The target is a DUF2922 domain-containing protein from Campylobacterales.

Target sequence: MRYLLNVRVDGDKKRTYPIDARDETEAKERLLTRLPPKQREGVIVDTIKIDPASLVEESPFGIYSED

Starting nanobody, numbered sequentially along the chain: EVQLVESGGGVVQPGGSLRLSCAASGFTISNYAMYWYRQAAGIERELIASIFTSGGTEYVDSVKGRFTISRDNSENTMYLQMNSLRAEDTGLYYCARVQFDRIGGSNSLRAAPIYWGQGTLVTVSS

The two are predicted to dock like this:
Amino acid sequence: MRYLLNVRVDGDKKRTYPIDARDETEAKERLLTRLPPKQREGVIVDTIKIDPASLVEESPFGIYSED
Amino acid sequence: EVQLVESGGGVVQPGGSLRLSCAASGFTISNYAMYWYRQAAGIERELIASIFTSGGTEYVDSVKGRFTISRDNSENTMYLQMNSLRAEDTGLYYCARVQFDRIGGSNSLRAAPIYWGQGTLVTVSS
Repeated sequence: MRYLLNVRVDGDKKRTYPIDARDETEAKERLLTRLPPKQREGVIVDTIKIDPASLVEESPFGIYSED
Repeated sequence: EVQLVESGGGVVQPGGSLRLSCAASGFTISNYAMYWYRQAAGIERELIASIFTSGGTEYVDSVKGRFTISRDNSENTMYLQMNSLRAEDTGLYYCARVQFDRIGGSNSLRAAPIYWGQGTLVTVSS
């Protein structure tokens, strides 16, 4: 299942990360690997939602994809 | 009291193998995502391997296929099996547990504090 994690990094900078996981708990555990090292400690997860587009042929990236 | 103690580091030739251990106390290791980091001299700590509460794993590309993270819940210990070691794998290896805490007055969760071990040194001499 793809989740959209709405997070705050570097204080209040808002970002959205699409993360494939079994559940919401695993989604936030996987978030750390998507962040630069400086942003991992102190990251704030505000909401986690299922990405409705993951039920179709879309492959959305986070707003600030670094891949 | 939460404690993490790494062991198993040493000196090995390129192409060799080592198995690192992370003995946990003060918590049940299977209830938390656990992580291996490494730090070469003069460089920031790098996350290299993860094992999630589900048992799922994730690796950075530079170690994928060579390193395997696992855990033994009966011994409350996480492992990192390192094969095909290279000179660039030299560094101090840390295990870590990340905690998400609810921010007071909200539903938001903060990823802090990170619990670290003392590290175990791996030297791959070329």

Every structure and outcome here reflects a prediction model's view of the interface, not a lab measurement.

## Round 1: F100W

The model says F100W strengthens the interface. In CDR3, Phe100 rests against target Lys28 and Val45; tryptophan keeps both and also reaches Leu32 and Val43. The larger ring probably fills this mostly nonpolar patch between helix and strand more fully. This variant becomes the parent, on which further mutations are made.

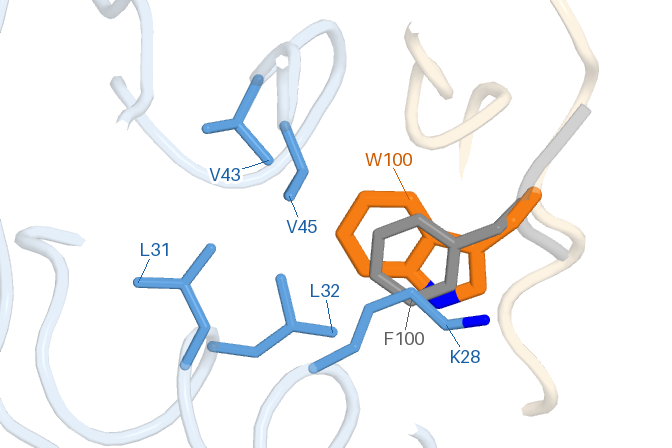
F100W, with the old side chain gray, the new one orange, and target Lys28, Leu31, Leu32, Val43 and Val45 blue. Each close-up shows one of several predicted models, with close polar atoms joined by dashes; the text counts only contacts that most of the models share.

## Round 2: G56Y

Compared with the parent, the binder carrying G56Y shows a loss of predicted affinity. Gly56 in CDR2 has no stable target contact, and tyrosine only grazes target Arg22 and Arg30. Binder Phe52 loses its packing against target Glu26, as does binder Glu58 against target Thr33, suggesting that the ring disturbs its neighbours. Glycine stays.

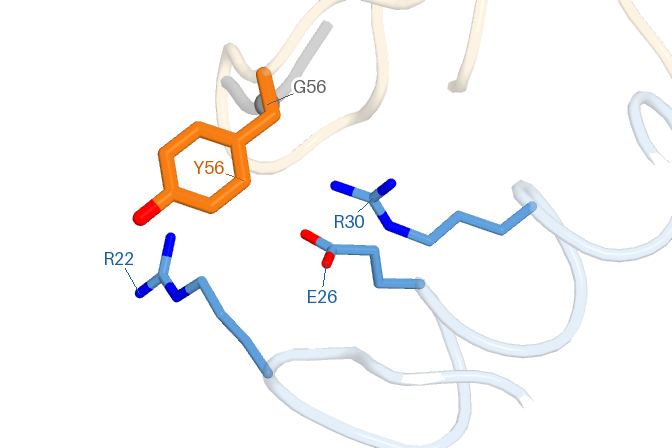
G56Y near target Arg22, Glu26 and Arg30.

## Round 3: S50H+L109M+R110K

Under S50H+L109M+R110K, modelled binding is far worse. In CDR3, Met109 and Lys110 keep their predecessors' contacts. In CDR2, His50 packs against and hydrogen-bonds to target Thr33, which serine only brushed. Meanwhile, binder Glu58 loses its hydrogen bond to that threonine, and binder Tyr35 its bond to the target's Glu29 backbone. Crowding by histidine is plausible, but no mutation is isolated, and none is kept.

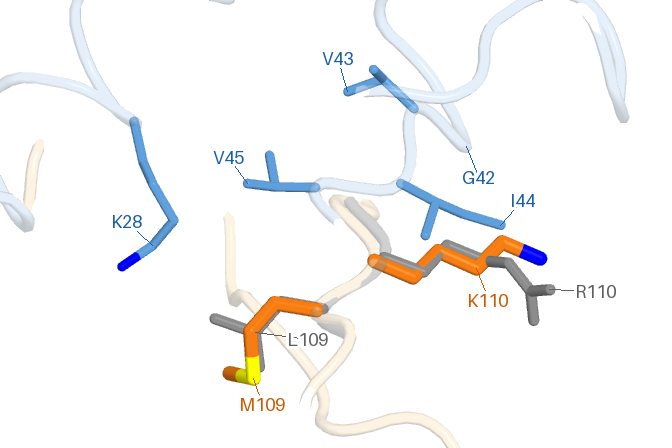
L109M and R110K beside target Lys28 and Gly42 through Val45.

## Round 4: R110I

As for R110I, the binder is predicted to end up binding better. Both side chains at this CDR3 position lie against target Gly42 and Ile44. Isoleucine is nonpolar and favors extended backbones, so it may suit this uncharged stretch of strand better. R110I joins the parent.

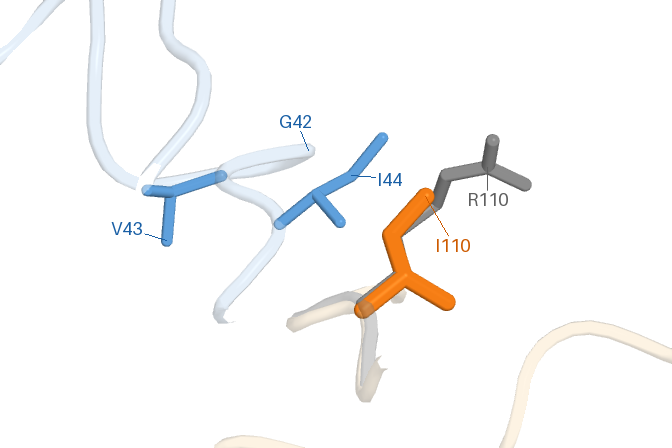
R110I against target Gly42, Val43 and Ile44.

## Round 5: A112S

All told, the A112S variant is expected to bind about as well as the parent. Either residue at this CDR3 position only skims target Glu41 and Gly42, and the hydroxyl gains no bond to the target. The parent is unchanged.

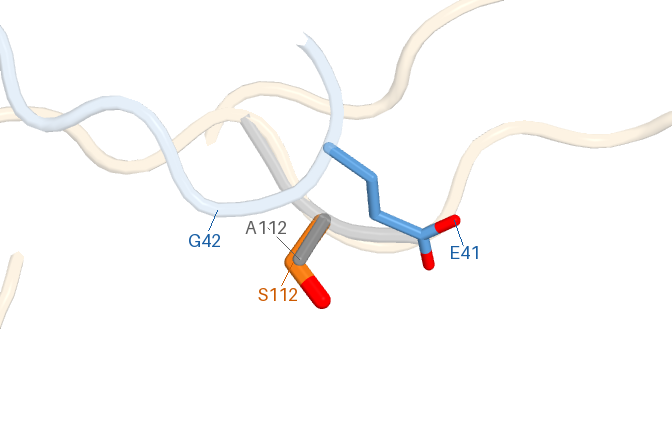
A112S beside target Glu41 and Gly42.

## Round 6: S106T

Predicted binding under S106T is essentially preserved. Neither serine nor threonine here in CDR3 makes lasting contact with the target, which likely explains the tolerance. Ser106 stays.

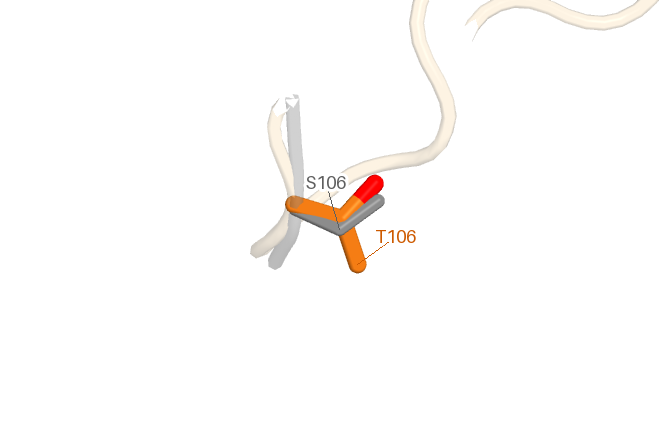
S106T, with no target residue close enough to draw.

## Round 7: Q99L

The model says Q99L greatly weakens the interface. Neither residue steadily touches the target, so the contacts do not explain the loss. Gln99 may support the shape of CDR3 next to Trp100, and it is retained.

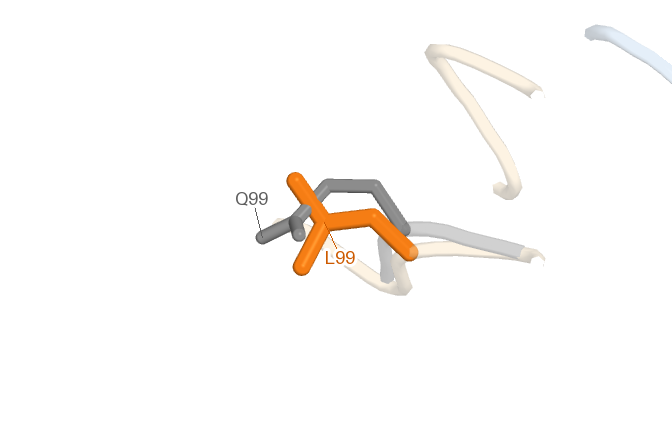
Q99L, with no target residue within drawing range.

## Round 8: F52Q+G56K+A111D

Against the parent, the binder carrying F52Q+G56K+A111D shows a large loss of computed affinity. The model cannot place it reliably, so its contacts are unknown. In the parent, CDR2 Phe52 lies across target Glu26, Glu29 and Arg30, while binder Gly56 hardly touches the target. CDR3 Ala111 pairs backbone to backbone with target Gly42 and Val43. Removing the ring or forcing a charge against the strand could each hurt, but the effects cannot be separated. The set is dropped.

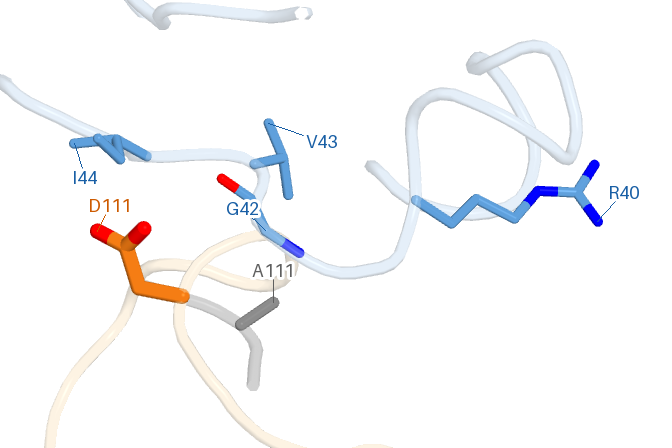
A111D laid onto the earlier design's pose, near target Arg40, Gly42, Val43 and Ile44.

## Round 9: T53S

Under T53S, modelled binding is largely unaffected. Serine keeps this CDR2 residue's backbone and side-chain hydrogen bonds to target Glu29 but loses the packing against it, so threonine's methyl seems dispensable. The parent keeps Thr53.

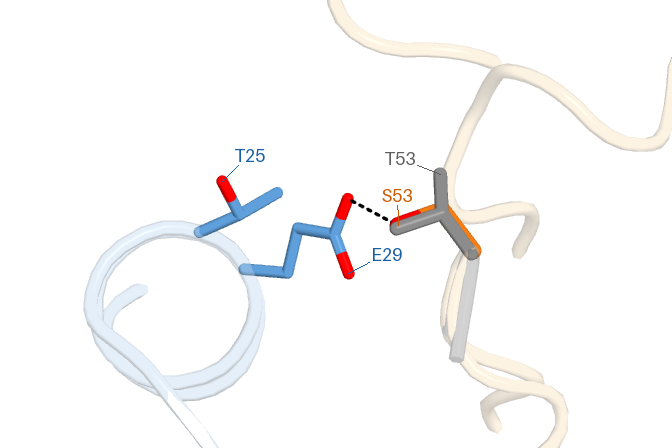
T53S beside target Thr25 and Glu29.

## Round 10: Y35N+S108L+A111Y

With Y35N+S108L+A111Y, the binder ends up binding far worse in the prediction. No trustworthy bound arrangement emerges. In the parent, CDR1 Tyr35 bonds to the backbone of target Glu29 and leans on Leu32, CDR3 Ser108 bonds to target Asp46, and binder Ala111 pairs with the target strand. Any of the mutations could be responsible, and all are discarded.

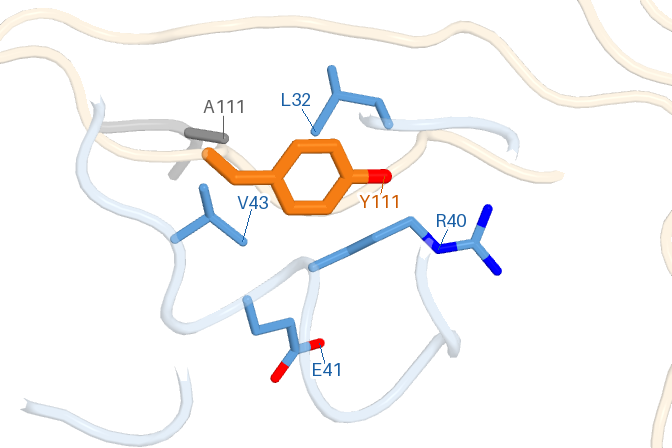
A111Y near target Leu32, Arg40, Glu41 and Val43.

## Round 11: A33H

Overall, the A33H variant is predicted to bind much more weakly. Like alanine, histidine at this CDR1 site presses on target Glu29. Binder Tyr35 and Trp100 form new hydrogen bonds to that glutamate, but Tyr35 loses its hold on the Glu29 backbone and on target Leu32, and binder Thr53 loses its backbone bond to Glu29. The bigger side chain appears to disrupt a close fit, and Ala33 stays.

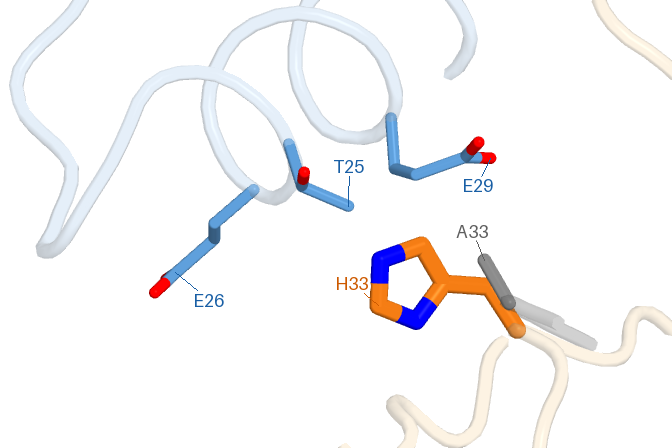
A33H facing target Thr25, Glu26 and Glu29.

## Round 12: G56N

Computed binding under G56N is roughly preserved. Where glycine only grazed the target, asparagine touches and hydrogen-bonds to target Glu26, while its CDR2 neighbour Ser54 trades a backbone bond to target Arg22 for packing. These changes may cancel, and asparagine seems easier to accommodate than tyrosine. G56N is not carried forward.

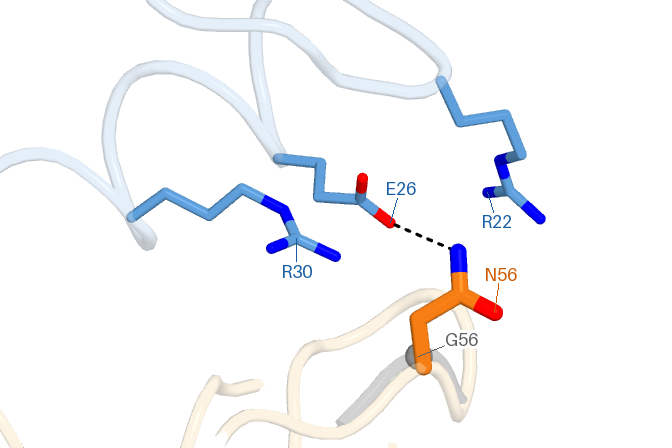
G56N near target Arg22, Glu26 and Arg30.

## Round 13: S108K

According to the model, S108K weakens the interface. Ser108 in CDR3 hydrogen-bonds to target Asp46, whereas lysine merely lies against it and brings a positive charge near target Arg8. The lost bond and the repulsion probably both contribute. Serine remains.

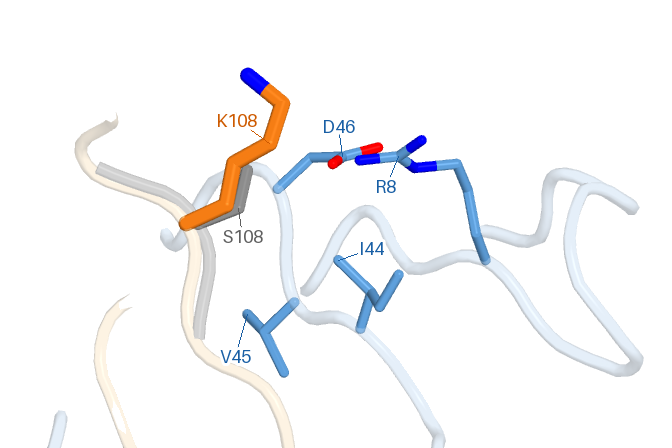
S108K near target Arg8, Ile44, Val45 and Asp46.

## Round 14: A111S

Relative to the parent, the binder carrying A111S shows a steep drop in predicted affinity. Serine keeps the CDR3 backbone pairing and even adds hydrogen bonds to the backbone of target Arg40, Gly42 and Val43, so the contacts give no clear cause. Burying a hydroxyl here may cost more than those bonds return. Alanine is kept.

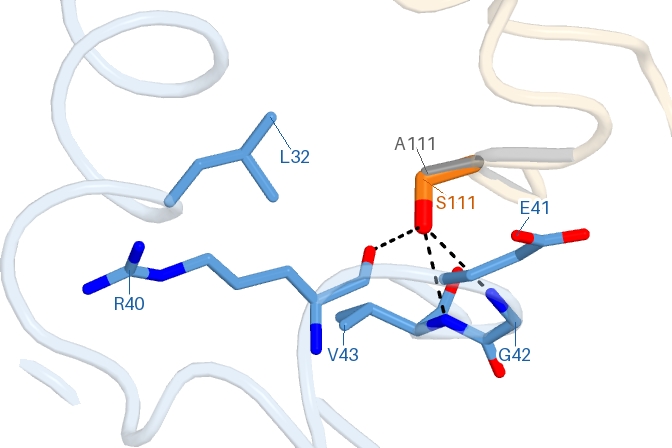
A111S among target Leu32 and Arg40 through Val43.

## Round 15: L109A

Under L109A, binding is predicted to be worse. This CDR3 residue still pairs with the backbone of target Val45 but no longer reaches Lys28. Leucine's cover of that lysine's nonpolar stem may be what is missed. Leu109 stays.

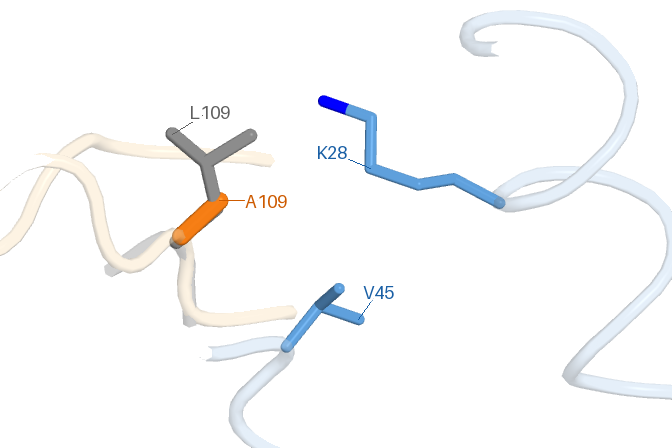
L109A beside target Lys28 and Val45.

## Round 16: E58T

As for E58T, the binder is expected to bind about as well as before. Glu58 in CDR2 forms salt bridges with target Arg30 and Arg34 and a hydrogen bond with Thr33; threonine simply rests against Thr33. The charge pairs may add little net benefit, perhaps because water competes for them. The parent keeps Glu58.

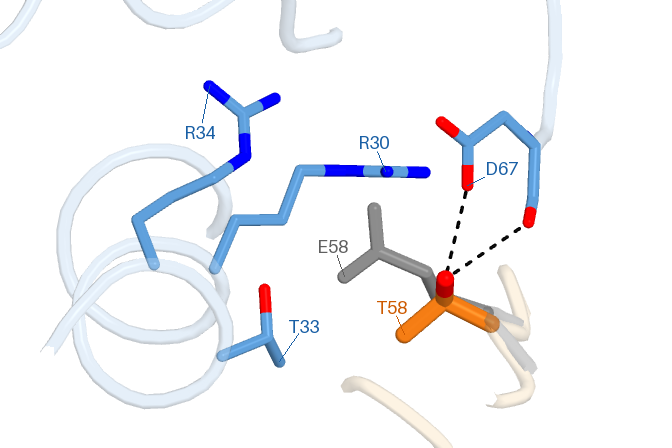
E58T near target Arg30, Thr33, Arg34 and Asp67.

## Round 17: G104P+A112S+P113R

All told, the G104P+A112S+P113R variant is modelled as binding more strongly. These CDR3 contacts do not explain the gain: position 104 still has no stable partner, Ser112 and Arg113 only brush target Glu41, and binder Leu109 loses its packing on target Lys28. Proline might stiffen the loop, and arginine might attract the glutamate from a distance. A112S alone was neutral and the others are not isolated, so the credit goes to the set, which is kept.

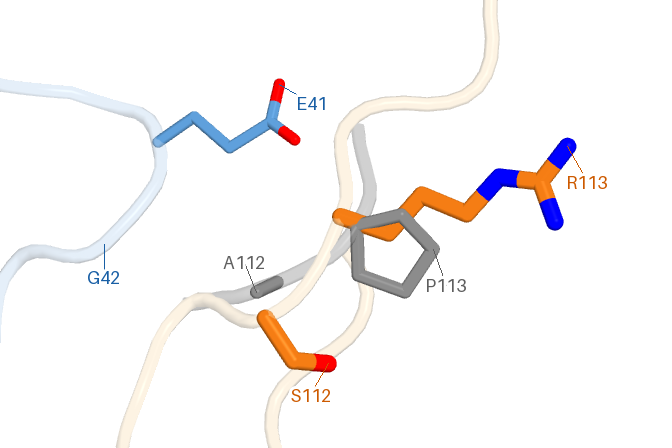
A112S and P113R beside target Glu41 and Gly42.

## What the target wants

The best design carries F100W+G104P+R110I+A112S+P113R and is predicted to bind far better than the start, with a confidently modelled interface.

Its sequence: EVQLVESGGGVVQPGGSLRLSCAASGFTISNYAMYWYRQAAGIERELIASIFTSGGTEYVDSVKGRFTISRDNSENTMYLQMNSLRAEDTGLYYCARVQWDRIPGSNSLIASRIYWGQGTLVTVSS

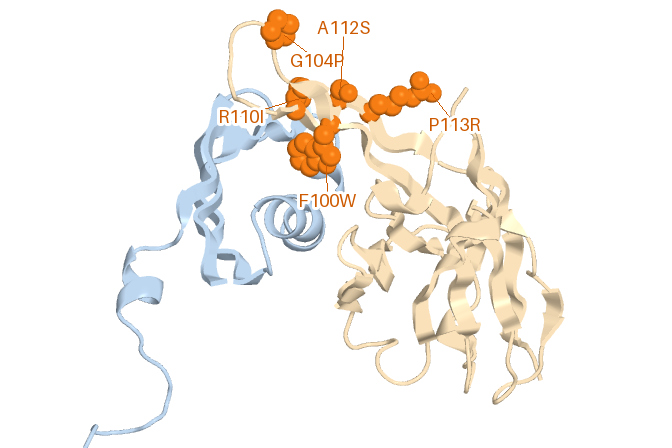
The whole final complex, with the target pale blue, the binder pale orange and side chains that differ from the start as orange spheres.

Along the target's strand, the predictions favor a CDR3 that pairs through the backbones of residues 109 and 111. They prefer a large aromatic at 100, a small hydrogen-bonding residue at 108, leucine at 109, a branched nonpolar residue at 110 and alanine at 111.

Against the helix around target Glu29, they favor a small binder residue at 33 and accept either serine or threonine at 53. Binder Tyr35 and Phe52 also line this face, though both were changed only in combinations. Positions 58, 106 and 112 tolerate the small polar replacements tried.

The predictions argue against bulky rings at binder positions 33 and 56, a positive charge at 108, shortening Leu109, adding even a hydroxyl at 111, and replacing Gln99 with leucine. Extra hydrogen bonds alone are a poor guide to better predicted binding.